Client: The target is the bacterial Cys-tRNA(Pro)/Cys-tRNA(Cys) deacylase.

Target sequence: MTPAIKALQRAAVEFQVHEYTHDPEAASFGLEAAAALGLDAESVFKTLLAKLDGKRLVVAIVPVSGLLDLKALARATGAKRAEMAEPAEAERSTGYVVGGISPFGQRKRLATLLDSSALARARINVSGGRRGLEISLAPRTLIEVLKAEVADIARGS

Starting minibinder: DLVPEDELVEELKKLNMTELAAVANAARARYRAALRASGGDEEDGETRLWAQILRITMNYIRKNEWV

Consultant: Every structure and binding change here is a model's prediction for that variant, and none is measured.

Client: What does W66F do to the binder?

Consultant: Predicted affinity rises sharply. W66, in the binder's C-terminal loop, rests against target F29, V98 and G99, and F66 keeps those same partners. The contacts alone don't explain the gain, but a smaller, wholly nonpolar ring may fit this hydrophobic patch better. This mutant becomes the current lead.

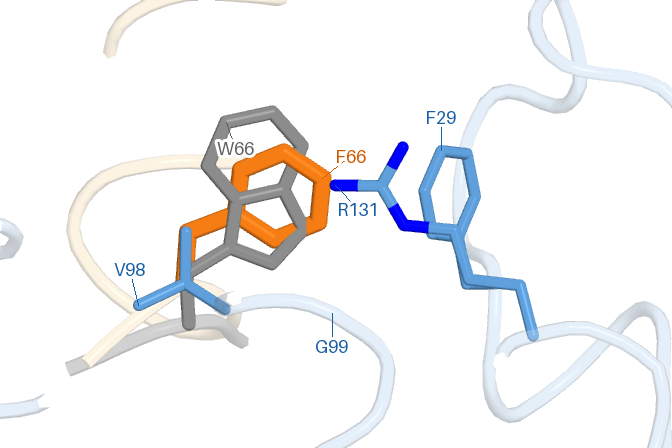
W66F beside target F29, V98, G99 and R131, with the old side chain gray, the new one orange and target residues blue. These views use one predicted model apiece and draw its polar contacts as dashes; a bond that most other predictions lack is treated as absent in the text.

Client: What about adding P4D/T18I?

Consultant: The pair is predicted to stabilize the complex, and both edits join the current lead. In binder helix 2, T18 only grazes target L31 and S65, whereas I18 settles against them, plausibly because its larger nonpolar side chain suits the leucine. Binder position 4 has no steady target contact either way. T18I is the easier explanation, though it isn't tested alone.

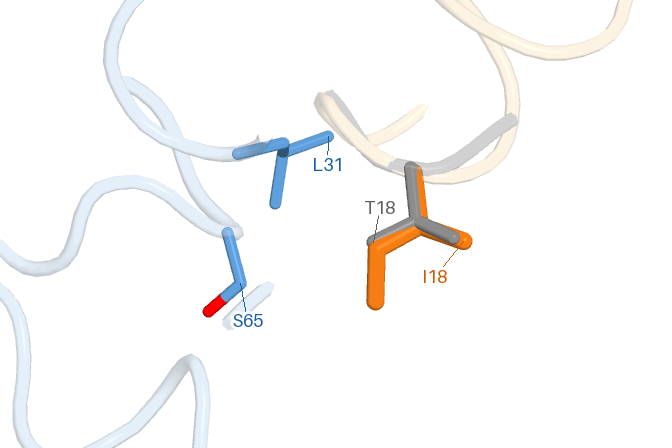
T18I with target L31 and S65.

Client: And I18T/F66M?

Consultant: This mutant is less likely to bind, by the model, so neither edit stays. Restoring threonine loosens the contact with target L31 and S65. M66 reaches target F29, V98 and G99, where F66 in the current lead touches just V98, yet a flexible chain may fill the site less well than a ring. Binder Y60 also loses its hydrogen bond to target R155. Either edit could be responsible.

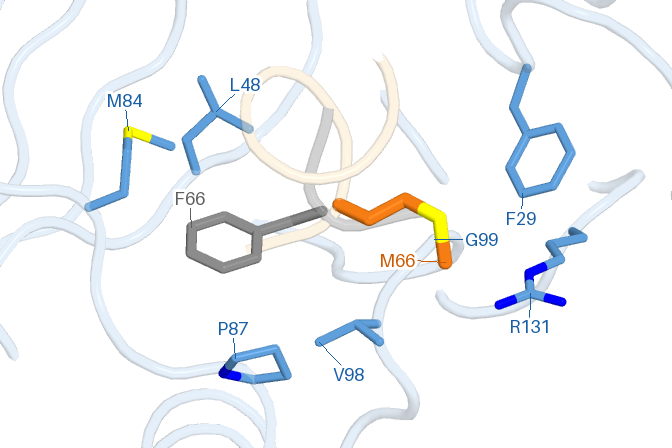
F66M among target residues including F29, V98 and G99.

Client: How does K13S/M17Y/R32A fare?

Consultant: Predicted affinity falls steeply, and the model cannot place the binder reliably. In the current lead, binder K13 makes a backbone hydrogen bond with target R155, and binder R32 forms a salt bridge with target E25. Binder M17 nestles against target S28, L31 and S65, sharing a backbone hydrogen bond with S65. Alanine cannot keep the salt bridge and tyrosine may crowd the methionine's site, but the effects can't be separated.

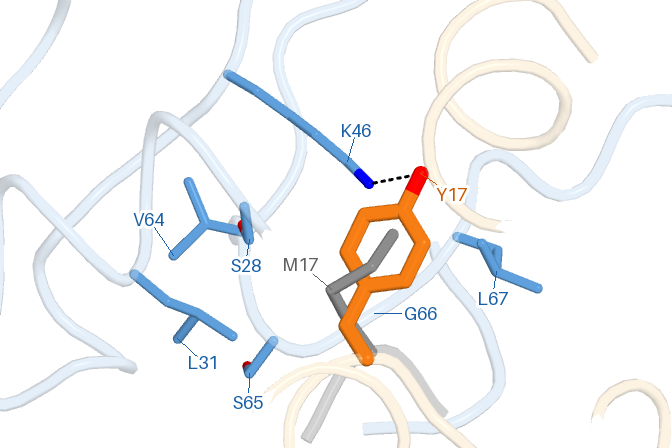
M17Y near target S28, L31, S65 and their neighbors.

Client: What happens with F66W on the current lead?

Consultant: It is predicted to destabilize the complex. Tryptophan spreads over target F29, V98 and G99, while phenylalanine here touches only V98, so wider contact isn't necessarily better contact. This single edit agrees with the first mutant in favoring the smaller ring, and F66 stays.

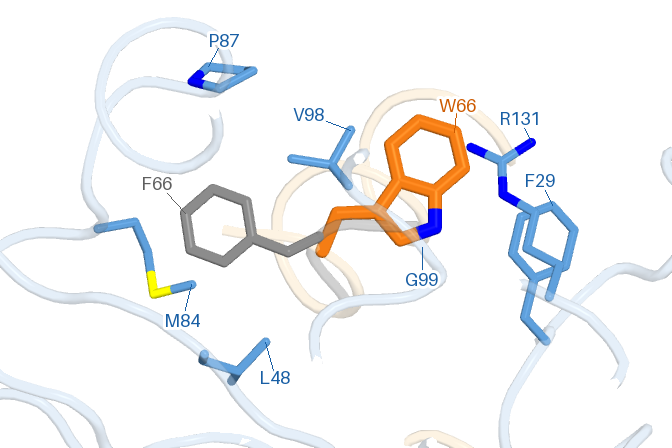
F66W with target F29, V98, G99 and surrounding residues.

Client: What about K63I/E65K/V67A?

Consultant: The binder is far less likely to bind, by the model, and has no dependable placement. Binder E65, at the end of helix 3, ordinarily hydrogen bonds to target S28 and the backbone of F29 and G30. Lysine reverses the charge and cannot accept such bonds, making it my main suspect. Binder K63 and V67 only brush target M84 and V98, respectively, but their edits may contribute.

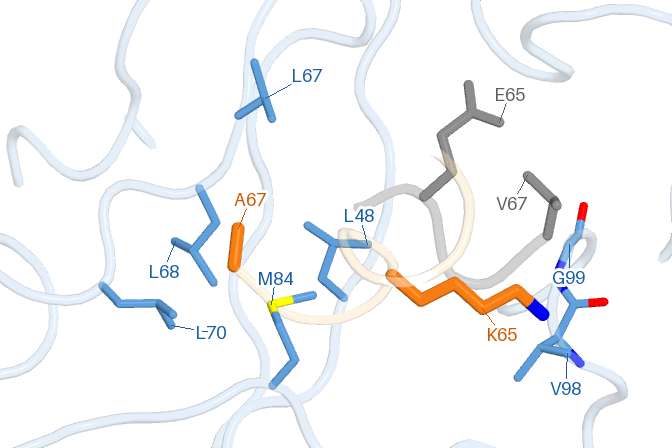
V67A and E65K laid onto the earlier design's pose, near target L48, L67, M84 and V98.

Client: And I61A/F66R?

Consultant: Together they are predicted to destabilize the complex severely, leaving its arrangement uncertain. Binder I61 lightly touches target A27 from helix 3, and F66 leans on target V98. Alanine removes nonpolar bulk that may also support the binder's fold, while arginine brings a charge to a hydrophobic patch. Either could be costly.

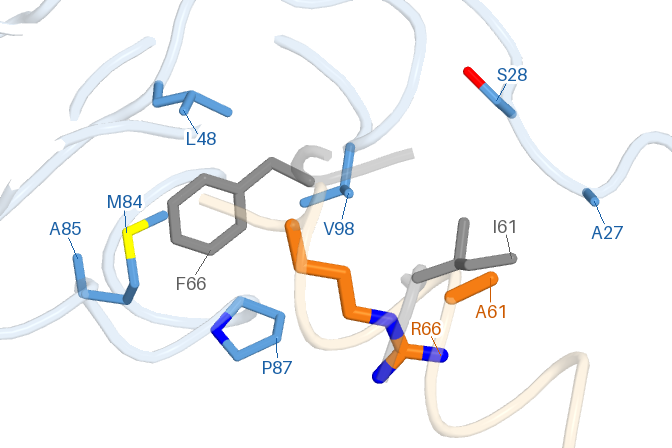
F66R and I61A with target residues including A27, S28, M84 and V98.

Client: What does V9I do?

Consultant: Predicted affinity is essentially unchanged, and the current lead keeps V9. Neither side chain at this helix 1 position makes steady contact with the target. The hydrogen bond from binder Y60 to target R155 disappears, which suggests it contributes little.

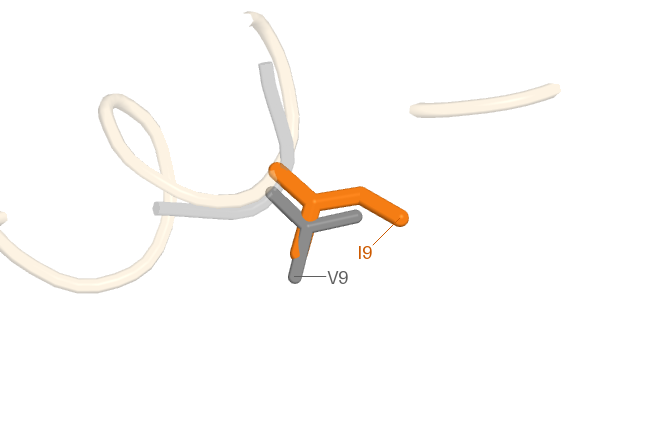
V9I, with no target residue close enough to be drawn.

Client: How about N16D/R28S?

Consultant: There is a large fall in predicted affinity. N16, in the loop before binder helix 2, touches target G156 and hydrogen bonds to its backbone. D16 still touches G156, but bonds to the backbone of target S157 instead. Shortening binder R28 to serine removes its hydrogen bond to the backbone of target E25, and binder R32 loses its salt bridge to E25 too. Releasing that glutamate is a plausible cause, though N16D may share the blame.

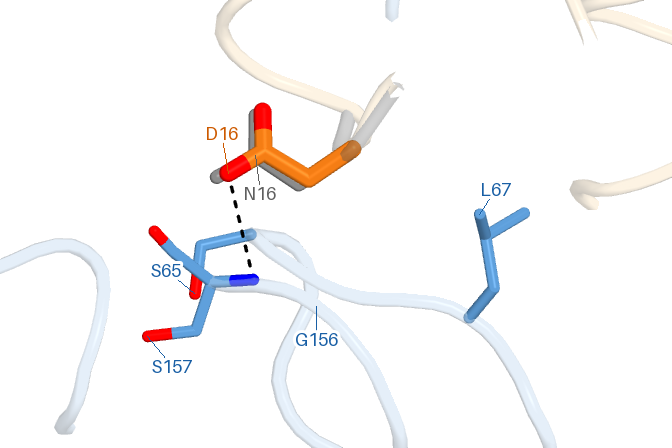
N16D with target S65, L67, G156 and S157.

Client: And N64Q?

Consultant: By the model, it is about as likely to bind as the current lead, so it isn't adopted. Both amides lie against target L67 from binder helix 3. The mutant loses this position's backbone hydrogen bond with target K46, along with binder Y60's bond to target R155, while binder V67 gains contact with target L48. These changes may offset one another, or simply matter little.

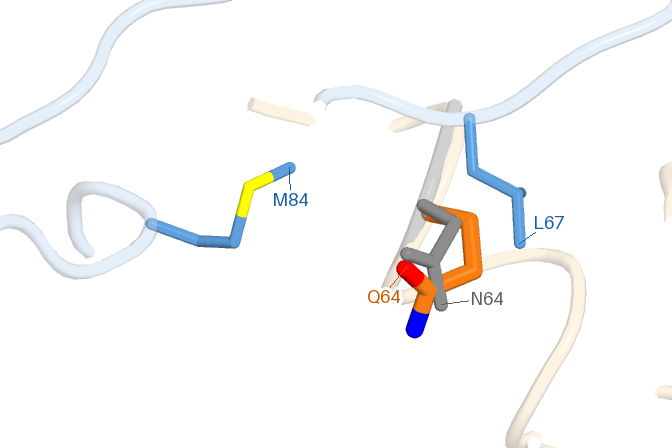
N64Q beside target L67 and M84.

Client: What comes of E11A/V23L/F66Y?

Consultant: Predicted affinity falls, and the edits are dropped. Binder positions 11 and 23 have no steady target contact before or after. Y66 covers target F29, V98 and G99, but its hydroxyl may be poorly accommodated on that nonpolar surface. Binder N64 also loses its backbone bond with target K46. The tyrosine is the natural suspect, although the other edits could act through the fold.

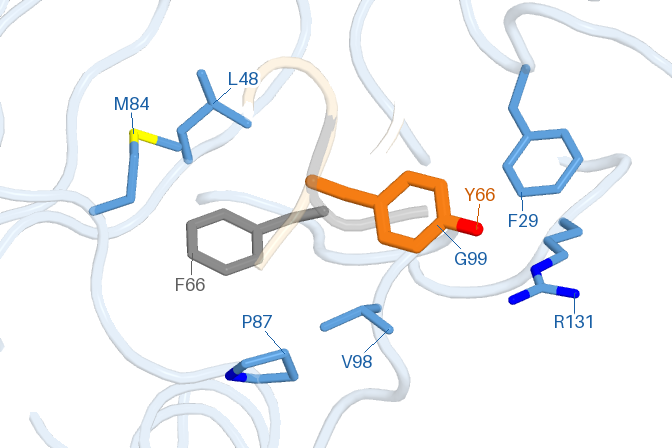
F66Y amid target residues including F29, V98 and G99.

Client: What about N16L/R28Y?

Consultant: This pair is predicted to destabilize the complex greatly, and no trustworthy binding arrangement emerges. Binder N16 and R28 normally hydrogen bond to the target backbone at G156 and E25, respectively. Leucine has no polar group to offer, and tyrosine lacks arginine's charge and flexibility. Both mutants that change these positions together fare badly, so I can't say which position matters more.

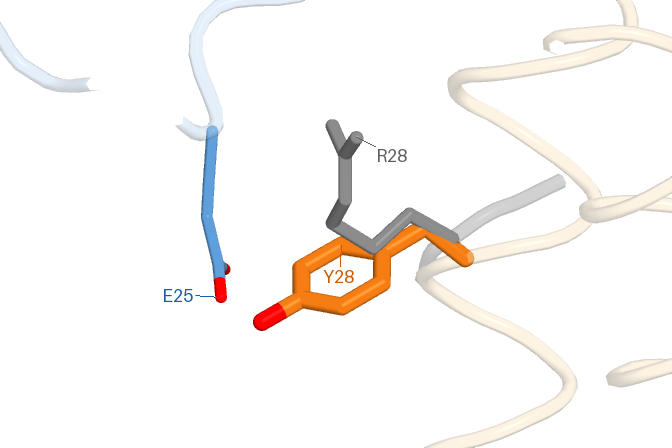
R28Y laid onto the earlier design's pose, beside target E25.

Client: And M17V/A21W/F66D?

Consultant: The mutant is much less likely to bind, by the model, which finds no convincing way to seat it. Valine lacks binder M17's reach across target S28, L31 and S65. Binder A21 sits at the edge of contact with target A27 and L31, where tryptophan may not fit. Aspartate replaces the ring lying against target V98 with a charge. Any of these could account for the result.

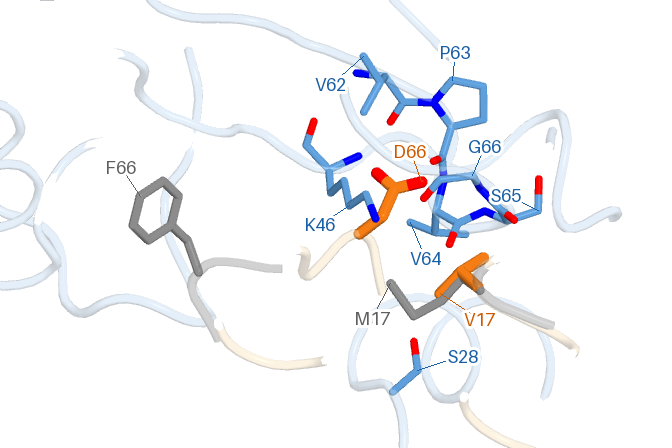
F66D and M17V laid onto the earlier design's pose, near target S28, K46, V64 and S65.

Client: How does A26G/E46R/N64Q do?

Consultant: Predicted affinity rises, and all three edits enter the current lead. Binder positions 26 and 46, in helices 2 and 3, make no steady target contact before or after. Q64 again rests on target L67 without the backbone bond to K46, and binder V67 gains target L48. Binder Y60 loses its bond to target R155, and binder E65 its bond to target G30. Since N64Q alone is neutral, the gain seems to need one or both of the other edits, but the contacts don't show why.

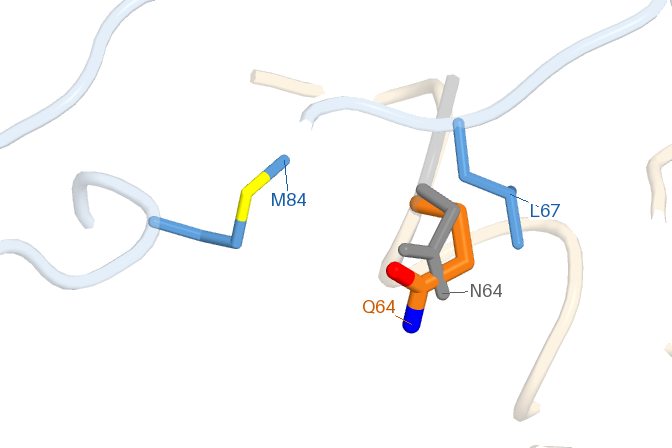
N64Q with target L67 and M84.

Client: What is the effect of A21G/K63E?

Consultant: The complex is predicted to be strongly destabilized. Binder A21 skims target A27 and L31, while glycine retains only A27. Nearby, binder M17 leaves target S28 and L31 and picks up L67. Binder position 63 grazes target M84 with either charge. Binder E65 regains its bond to target G30 and binder V67 meets target P87, without rescuing the mutant. Losing alanine's methyl may unsettle helix 2, though the charge reversal could also matter.

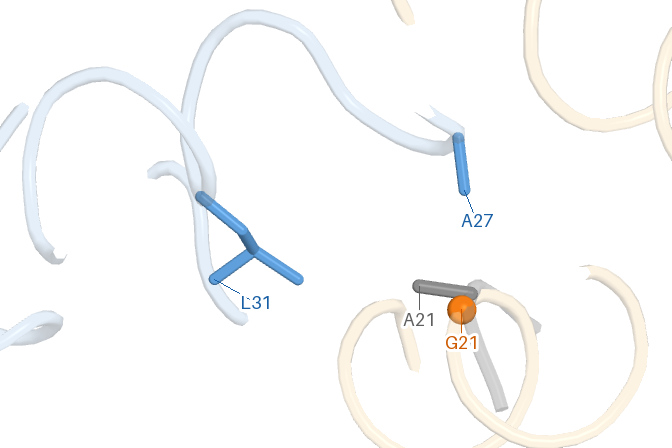
A21G next to target A27 and L31.

Client: And L20Y/E65Q/F66Y?

Consultant: Predicted affinity drops a long way, and the binder's position becomes unreliable. Binder L20 just reaches target L67, and tyrosine may be too bulky there. Glutamine removes the charge with which binder E65 meets target S28 and the F29 backbone. Y66 adds a hydroxyl where F66 now covers target F29, V98 and G99. An earlier mutant with F66Y suffers less, hinting that the other edits add to the cost.

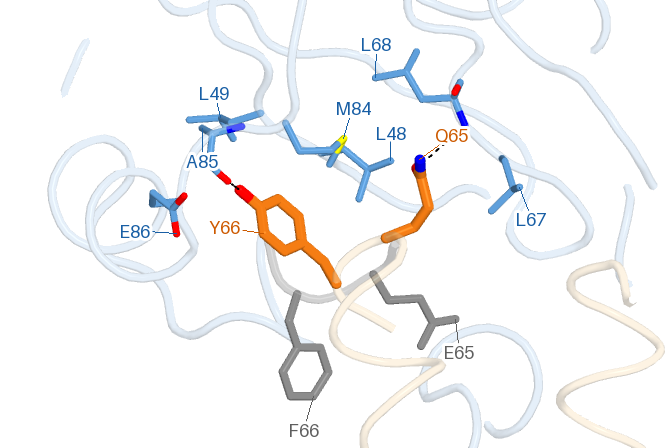
F66Y and E65Q with target residues including L48, L49, L67 and M84.

Client: What about L20Y/F66N?

Consultant: The model rates it far less likely to bind and cannot settle on a credible complex. Asparagine is small and polar, an unlikely substitute for F66 against target F29, V98 and G99. However, L20Y, beside target L67, is shared with the previous mutant and could be harmful itself.

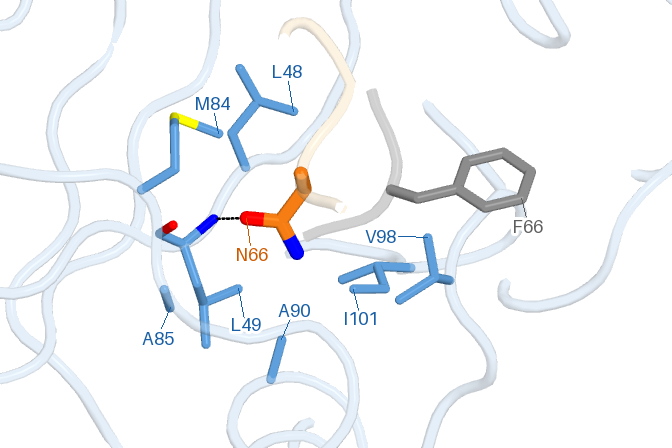
F66N near target L48, M84, V98 and I101, among others.

Client: And A24V/I61F?

Consultant: These edits are predicted to destabilize the complex heavily, again leaving the binder without a reliable position. Binder A24 and I61 both lightly touch target A27, from helices 2 and 3. Enlarging both may crowd that target loop or push the binder's helices apart, so light contact need not mean spare room.

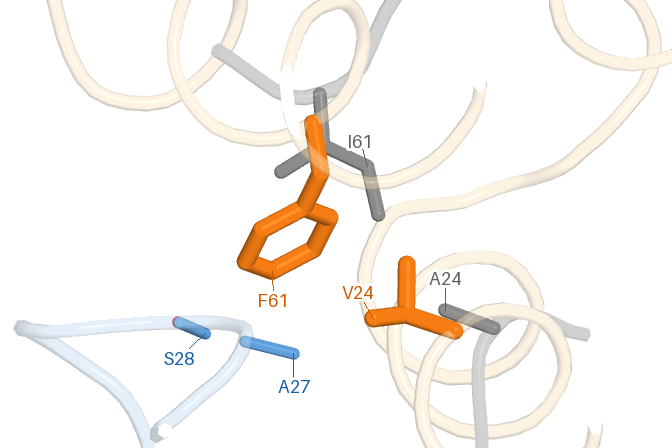
I61F and A24V beside target A27 and S28.

Client: Which design comes out best overall?

Consultant: The current lead, carrying P4D/T18I/A26G/E46R/N64Q/W66F. It is far more likely to bind than the starting design, by the model, and its interface is predicted with confidence.

Final sequence: DLVDEDELVEELKKLNMIELAAVANGARARYRAALRASGGDEEDGRTRLWAQILRITMNYIRKQEFV

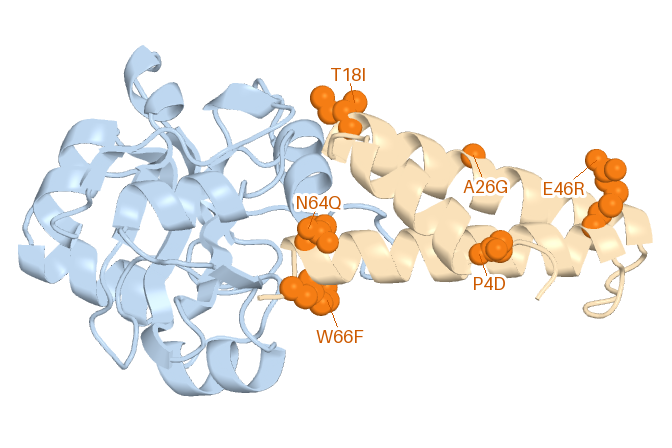
The whole final complex, with the target pale blue, the binder pale orange and side chains that differ from the start as orange spheres.

Client: So what does this target want from a binder?

Consultant: The predictions favor two nonpolar anchors. One is phenylalanine at binder position 66, against target F29, V98 and G99, where it beats tryptophan directly. Beside it, binder V67 meets target L48, M84 and A85 and makes a backbone hydrogen bond with L49. The other is binder M17 and I18, against target L31 and S65.

Polar contacts surround these anchors. Binder R28 and R32 hold target E25, and binder N16 bonds to the backbone of target G156. Binder R62 bonds to the backbone of target A26 and A27, and binder E65 to target S28 and F29. Binder M58 supplies nonpolar contact with target A27, while position 64 accepts either amide against target L67.

The predictions argue against polar or charged residues at binder position 66, replacing E65 or the arginines facing target E25, and adding bulk at binder positions 20, 21, 24 and 61. Mutants that shrink A21 or I61 also fare poorly. Those warnings come from combined edits, so they are less certain than the preference for phenylalanine over tryptophan.